User: The target is a transcriptional regulator from Candidatus Cloacimonadota, possibly just one domain of it.

Target sequence: MPRIWRKRQERYRLEGQRCKSCGKPIFPKRLVCPYCGGRELEDELMPDTGKIITYTTVYVGPKFMLLETPYIIAVVELENGVRITTQLVDVAPEEVAIGKKVNIVFRKLQEEGKTGVIAYGYKAQLV

Starting nanobody, numbered sequentially: EVQLVESGGGLVQAGGSLRLSCAASGSIISLAEIGWYRQAPGKQRVVVASIILADYTYYSNSVKGRFTISRDNAKNTVYLQMNSLKPEDTAVYYCWLLFLNILEYWGQGTQVTVSS

Predicted starting complex, target first:
Amino acid sequence: MPRIWRKRQERYRLEGQRCKSCGKPIFPKRLVCPYCGGRELEDELMPDTGKIITYTTVYVGPKFMLLETPYIIAVVELENGVRITTQLVDVAPEEVAIGKKVNIVFRKLQEEGKTGVIAYGYKAQLV
Amino acid sequence: EVQLVESGGGLVQAGGSLRLSCAASGSIISLAEIGWYRQAPGKQRVVVASIILADYTYYSNSVKGRFTISRDNAKNTVYLQMNSLKPEDTAVYYCWLLFLNILEYWGQGTQVTVSS
């Protein structure tokens, strides 16, 4: 198995942490709790479901992102209260509304040259 | 390719005010989580305030009610208005940006010193 294949299991799940000092969930993983500075962080899987709390349609995106415009970026509040910002996929614009339920998915980002290595990332889709 | 440049730090007496600015390249602030961390002497870098997309904001408990984060999309700039400053607010303040939970950028930091 290539080294990237073993890391794909980590990418299939929202692997985050919980600070043992302040108890807050953390995503993405950190070396230090961003809320209290604590260093004792326990691995914790984040829920992969949540709701749209806000969103925007991007017609002109940043140059370093080669996503085809228009695309939709949303803030999703996961069931444990963690908020993430991600692209909504597989959705018509008229289907998107605040309060709609979503689940987090992995999607192919790109194939890496001649090796055929596939890079994956987190996105969200309506339930 | 995103650069963050902070300004507005300095020395101020307790009870005073400062406004920090963070100019971002690439017109990205309206699409990302952007905000401020601070690192006090001998302490770890922790979040102070952030803003996501339209008006979704976060404030740490130690600054809530005293600090206000805002942005000017036309200038691609985020501000931190710091009122009622206390000596414990003394720190290096870093502008921070997280795009799509993947791309993370930091400024070089600006010193804020609050004298009693």

Expert: All structures here, and every judgment that binding rises, falls or holds, are computed rather than measured.

User: How does p.Asn101Thr/p.Leu103Tyr bind compared with the starting nanobody?

Expert: It is predicted to bind more tightly. In CDR3, Leu103 only grazes the target's Phe64 and Met65, whereas tyrosine packs against both and hydrogen-bonds to target Gln110 and Glu112. Thr101 stays against target Ile84 but loses asparagine's hydrogen bond to the Thr85 backbone. The tyrosine plausibly helps, though neither substitution is tested alone. This design becomes the parent.

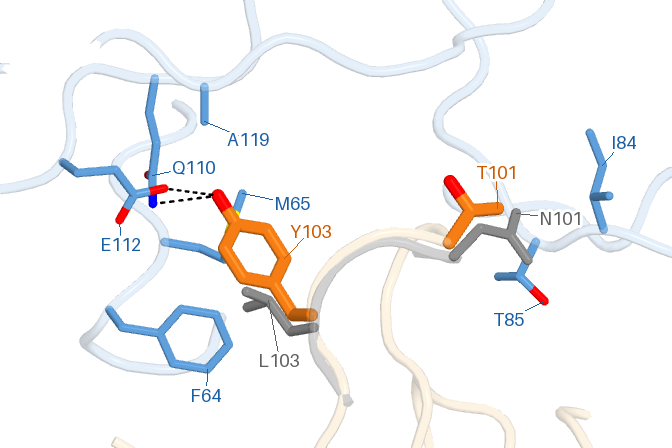
Substitutions p.Leu103Tyr/p.Asn101Thr near target Phe64, Ile84 and Glu112, with old side chains gray, new ones orange and target residues blue. In every panel, a dashed line is a polar contact in that particular model; some don't hold up in repeat predictions, and the text doesn't count them.

User: What does p.Ile102Pro/p.Tyr103Phe/p.Glu104Tyr/p.Tyr105Ser do to affinity?

Expert: Predicted affinity drops sharply. CDR3 gives up Ile102's contact with target Leu109, Tyr103's hydrogen bonds and Glu104's salt bridge to target Arg30, while Ser105 makes no lasting contact. These losses probably add up.

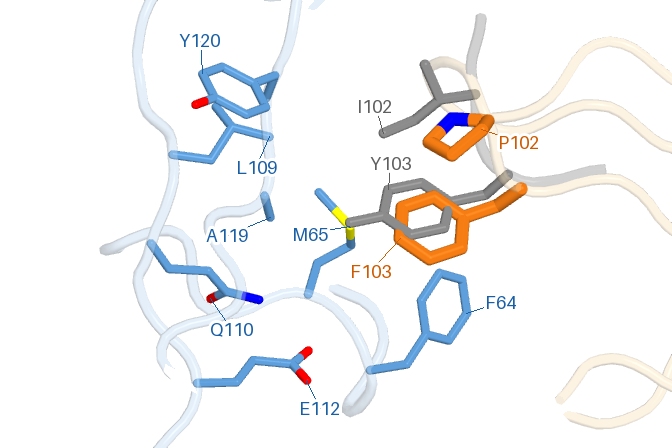
Substitutions p.Tyr103Phe/p.Ile102Pro near target Phe64, Leu109 and Glu112.

User: Is binding enhanced by p.Ala32Ser/p.Tyr56Phe?

Expert: No, it is predicted to be greatly diminished. In CDR2, Phe56 still lies against target Ile53 and Thr54 but lacks the hydroxyl that bonds to the Ile53 backbone. Neither residue at CDR1 position 32 holds a target contact. The contacts don't establish why the drop is so large.

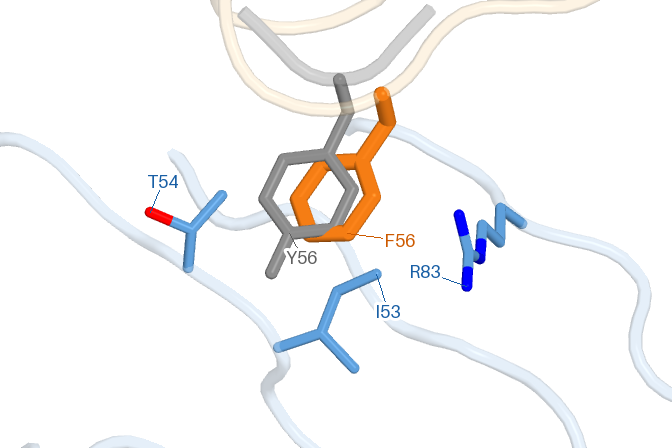
Substitution p.Tyr56Phe near target Ile53 and Thr54.

User: Stronger or weaker with p.Leu31Phe/p.Trp96Gln/p.Phe99Ala/p.Thr101Tyr?

Expert: Much weaker, by prediction, and no reliable pose emerges, so the new contacts are unknown. The parent's Phe99 nestles among target Pro62, Phe64, Met65 and Ile73, a hydrophobic patch that alanine is probably too small to cover.

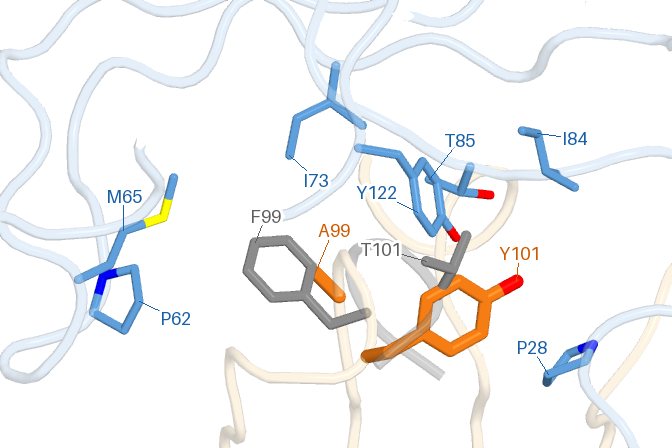
Substitutions p.Thr101Tyr/p.Phe99Ala near target Pro62, Met65 and Ile84.

User: Keep, cut or indifferent on p.Gly26Asp/p.Ile52His/p.Leu100Val/p.Tyr103Ser?

Expert: Cut; predicted binding worsens greatly. The shorter Val100 trades target Ile73 and Thr86 for Met65, and Ser103 loses all of tyrosine's contacts. His52 still meets target Val75, and Asp26 only brushes the target. Reduced CDR3 packing is a likely contributor.

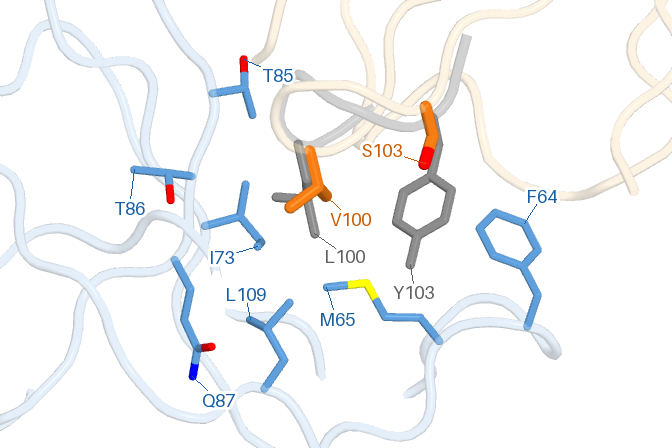
Substitutions p.Leu100Val/p.Tyr103Ser near target Phe64, Ile73 and Thr86.

User: How does p.Phe99Trp/p.Leu100Gln compare with the parent?

Expert: It is predicted to bind far more weakly. Trp99 retains target Phe64 and Met65 but loses Pro62 and Ile73, and polar Gln100 only skims the surface where leucine packs. The binder's Ile102 and Tyr103 also lose packing, suggesting that CDR3 as a whole fits less well.

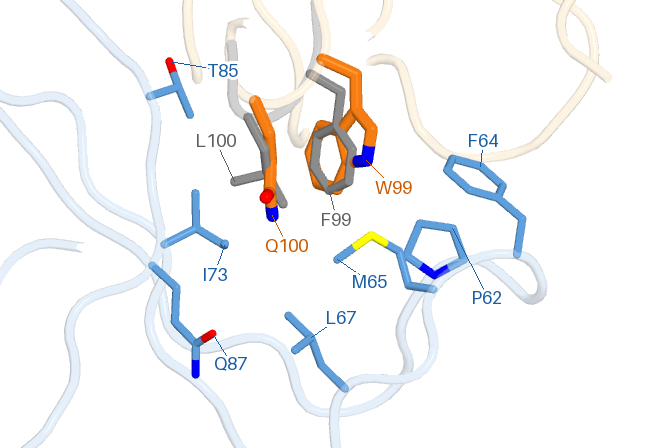
Substitutions p.Leu100Gln/p.Phe99Trp near target Pro62, Met65 and Ile73.

User: What is the effect of p.Ile28Thr/p.Thr101Asn on affinity?

Expert: Computed affinity decreases. Asn101 regains its hydrogen bond to the target's Thr85 backbone, but in CDR1, Thr28 loses isoleucine's hold on target Pro62 and Phe64. A smaller, more polar side chain may suit that greasy loop less well.

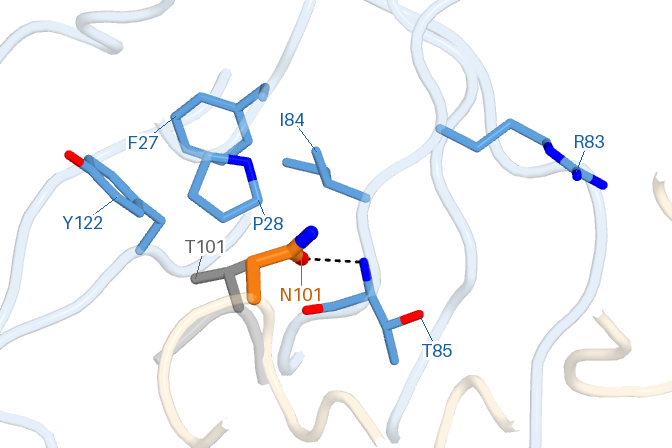
Substitution p.Thr101Asn near target Ile84 and Thr85.

User: Does p.Leu31Met/p.Ile52Gly enhance binding?

Expert: No, the prediction is much weaker binding. Met31 keeps target Val58 and adds Ile73, but Gly52 has no side chain to replace isoleucine against target Val75. Losing that hydrophobic contact, perhaps with added CDR2 flexibility, could explain it.

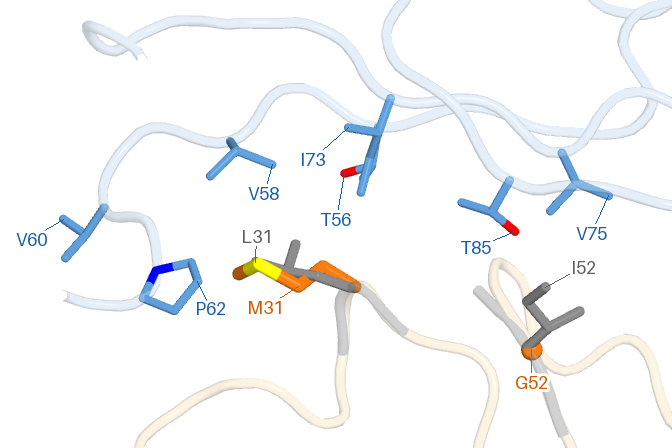
Substitutions p.Leu31Met/p.Ile52Gly near target Val58, Ile73 and Val75.

User: Is p.Ile52Leu/p.Leu100Ile/p.Thr101Glu/p.Tyr103Pro stronger or weaker?

Expert: Neither; it is predicted to be about equal, so the parent stays. Leu52 and Ile100 preserve hydrophobic bulk against target Val75 and Thr86, respectively. Pro103 loses the tyrosine's contacts, while Glu101 reaches target Leu67 and Leu109 and forms a salt bridge with Lys123. Gains and losses may cancel.

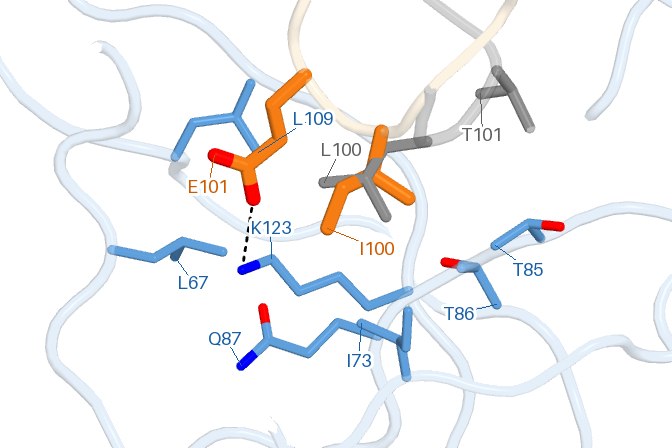
Substitutions p.Leu100Ile/p.Thr101Glu near target Thr86, Leu109 and Lys123.

User: What is your call on p.Leu31Asp/p.Leu53Tyr/p.Ala54Val/p.Tyr105Phe?

Expert: Cut; predicted binding is far worse, and the pose shifts. The parent's Leu53, in CDR2, sits against target strand residues Thr54 to Thr56 and Ile73 to Val75. Tyr53, perhaps too bulky there, merely grazes target Thr85. Asp31 puts a charge against hydrophobic target Ile73, and the new packing from Val54 and Phe105 evidently doesn't compensate.

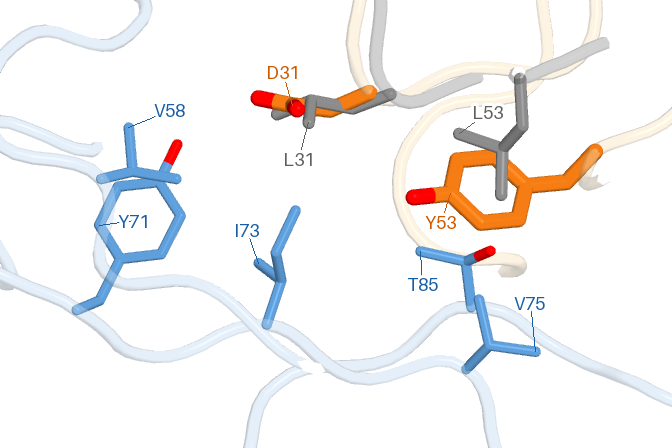
Substitutions p.Leu53Tyr/p.Leu31Asp near target Val58, Ile73 and Val75, with the old binder laid onto the new pose.

User: Describe how p.Tyr56Ser/p.Leu100Val/p.Thr101Gln/p.Tyr103Phe binds relative to the parent.

Expert: Far more weakly, in the prediction. Ser56 no longer reaches target Ile53 or Thr54, Val100 meets only Thr85, and Phe103 keeps only Phe64. Gln101 adds target Phe27 and Tyr122, but reduced contact in both CDR2 and CDR3 seems to outweigh that.

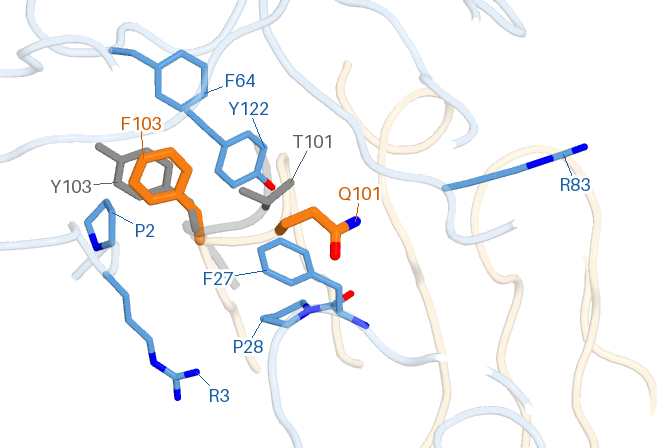
Substitutions p.Thr101Gln/p.Tyr103Phe near target Phe27, Phe64 and Tyr122.

User: How does p.Leu31Thr/p.Ile34Val/p.Ala54Gly/p.Tyr56Phe affect affinity?

Expert: Predicted affinity increases, making this the new parent. Thr31 contacts target Ile73 instead of Val58, Gly54 eases off target Thr54, Phe56 keeps target Ile53, and Val34 makes no lasting contact. Elsewhere, the binder's Ser27 gains target Gly61, Leu98 gains Pro28, and Tyr58 hydrogen-bonds to Lys24. Smaller side chains may let the loops settle differently, though no single substitution can be credited. The hydroxyl at binder position 56 is evidently dispensable here.

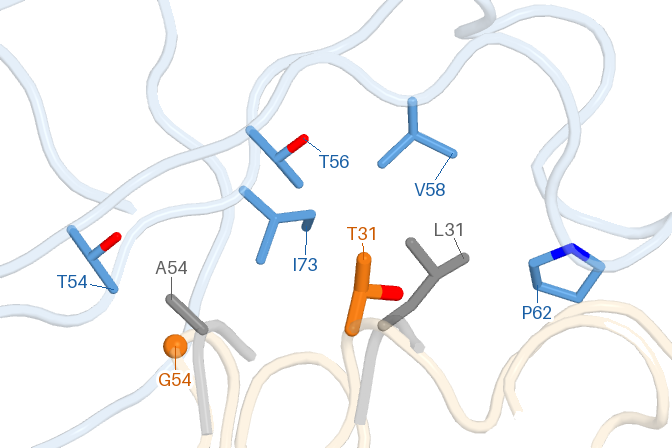
Substitutions p.Leu31Thr/p.Ala54Gly near target Thr54, Val58 and Ile73.

User: Is binding enhanced by p.Thr31Ile/p.Ile52Glu/p.Leu98Glu/p.Thr101Ser?

Expert: No, it is predicted to be diminished. Glu52 and Glu98 form salt bridges with target Arg83 and Arg30, Ile31 adds Val58, and Ser101 bonds to the Thr85 backbone. However, packing on target Pro28 and Phe27 disappears, as does the hydrogen bond to Lys24. The salt bridges may not repay the cost of stripping water from the new charges.

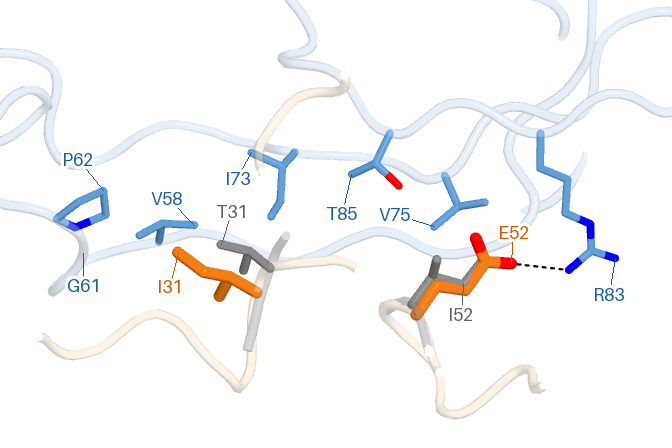
Substitutions p.Thr31Ile/p.Ile52Glu near target Val58, Val75 and Arg83.

User: Stronger or weaker for p.Ser27Asp/p.Leu53Asp/p.Tyr58Phe/p.Leu100Tyr?

Expert: Much weaker by prediction, with a shifted pose. Asp53 leaves leucine's hydrophobic site for target Tyr35 and Arg83, and Phe58 cannot hydrogen-bond to target Lys24. Asp27 and Tyr100 gain hydrogen bonds to the target backbone, but these apparently cannot make up for the displacement.

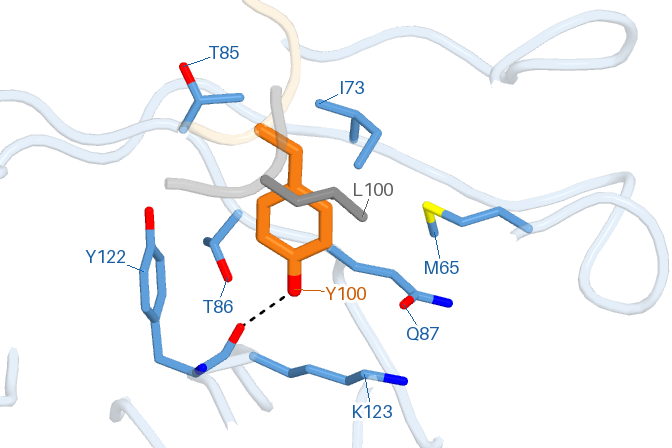
Substitution p.Leu100Tyr near target Met65, Gln87 and Tyr122.

User: Keep, cut or indifferent on p.Leu53Phe/p.Tyr58Trp/p.Tyr103Ile/p.Glu104Leu?

Expert: Cut; predicted binding is far worse, with no trustworthy pose to read contacts from. Larger rings at binder positions 53 and 58 might crowd the interface, and Leu104 cannot form a salt bridge with target Arg30, but the cause is uncertain.

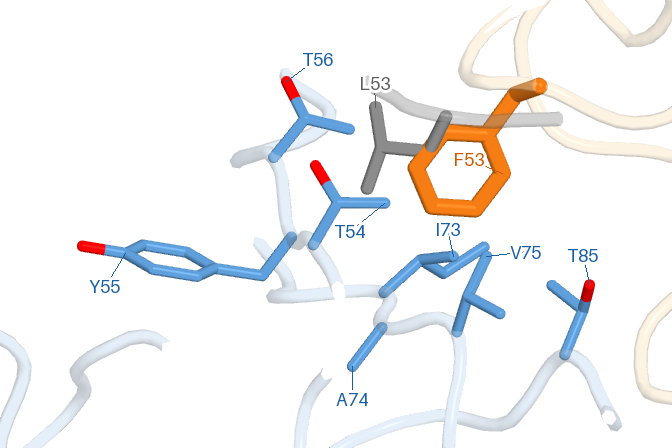
Substitution p.Leu53Phe near target Thr54, Ile73 and Val75.

User: How does p.Leu53Gln/p.Leu100Tyr bind compared with the parent?

Expert: It is predicted to bind much more weakly, and the pose moves again. Tyr100 keeps leucine's contacts with target Met65, Thr86 and Gln87 and adds a hydrogen bond to the Tyr122 backbone. Polar Gln53 abandons the hydrophobic site for target Arg83, making it the likelier cause.

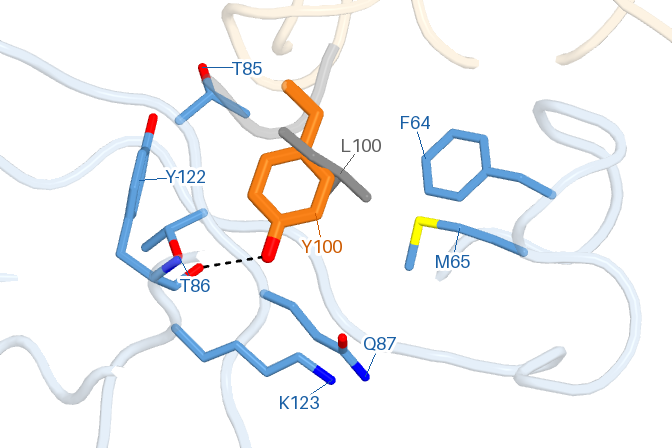
Substitution p.Leu100Tyr near target Met65, Thr86 and Tyr122.

User: Evaluate the effect of p.Phe56Trp/p.Leu100Arg on affinity.

Expert: Predicted affinity decreases. Trp56 keeps target Ile53 and adds Arg83. Arg100 hydrogen-bonds to target Gln87 and the Tyr122 backbone, but trades packing on Met65 and Thr86 for Ile73. CDR1 also loses target Gly61, Pro62 and Ile73. A charge may sit poorly where leucine fits.

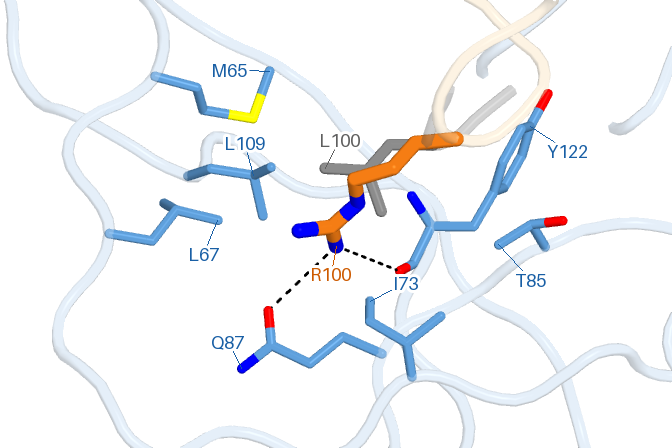
Substitution p.Leu100Arg near target Ile73, Gln87 and Tyr122.

User: Does p.Leu53Ile/p.Tyr58Arg enhance binding?

Expert: No, predicted binding is greatly diminished. Ile53 keeps most of leucine's contacts, losing target Tyr55. Arg58 gives up tyrosine's contacts with target Lys24 and Tyr35 and lands beside Arg83, where like charges probably repel.

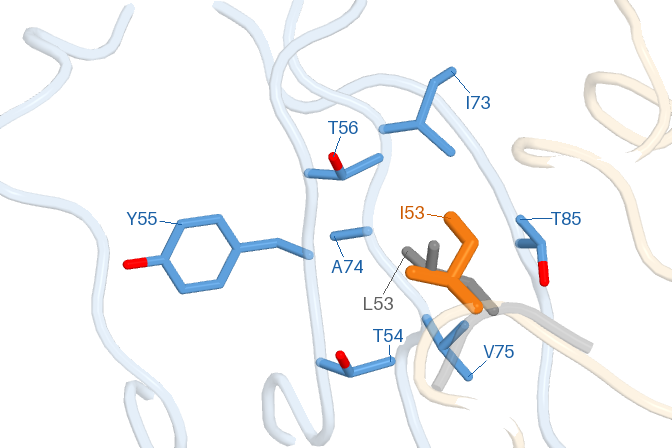
Substitution p.Leu53Ile near target Tyr55, Ile73 and Val75.

User: Which design is best overall, and what does this target want?

Expert: The best carries p.Leu31Thr/p.Ile34Val/p.Ala54Gly/p.Tyr56Phe/p.Asn101Thr/p.Leu103Tyr. It is predicted to bind far better than the start, with a confidently modelled interface.

Its sequence is: EVQLVESGGGLVQAGGSLRLSCAASGSIISTAEVGWYRQAPGKQRVVVASIILGDFTYYSNSVKGRFTISRDNAKNTVYLQMNSLKPEDTAVYYCWLLFLTIYEYWGQGTQVTVSS

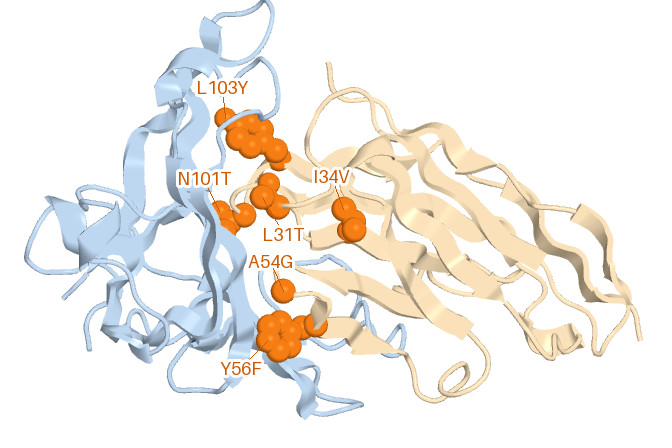
The whole final complex, with the target pale blue, the binder pale orange and side chains that differ from the start as orange spheres.

The predictions favor snug hydrophobic packing with a few polar contacts, though substitutions always come in groups, so each preference is an inference. In CDR2, they favor Leu53 against the target strands bearing Thr54, Ile73 and Val75, isoleucine or leucine at 52 against Val75, an aromatic ring at 56 against Ile53, and Tyr58 against Tyr35 and Lys24.

In CDR3, they favor Phe99 on target Pro62, Phe64 and Met65, leucine or isoleucine at 100 near Thr86, and Glu104 paired with Arg30. Tyr103 suits target Phe64, though its loss can apparently be offset, and position 101 has some latitude. In CDR1, Ile28 covers target Pro62 and the small Thr31 meets Ile73. Framework residues Tyr37, Gln44, Val46 and Val47, never varied, hold the target loop around Pro34.

The predictions disfavor replacing the binder's Leu53 or Phe99, shrinking position 52 to glycine or 100 to valine, placing a positive charge near target Arg83, and trading hydrophobic fit for extra hydrogen bonds or salt bridges.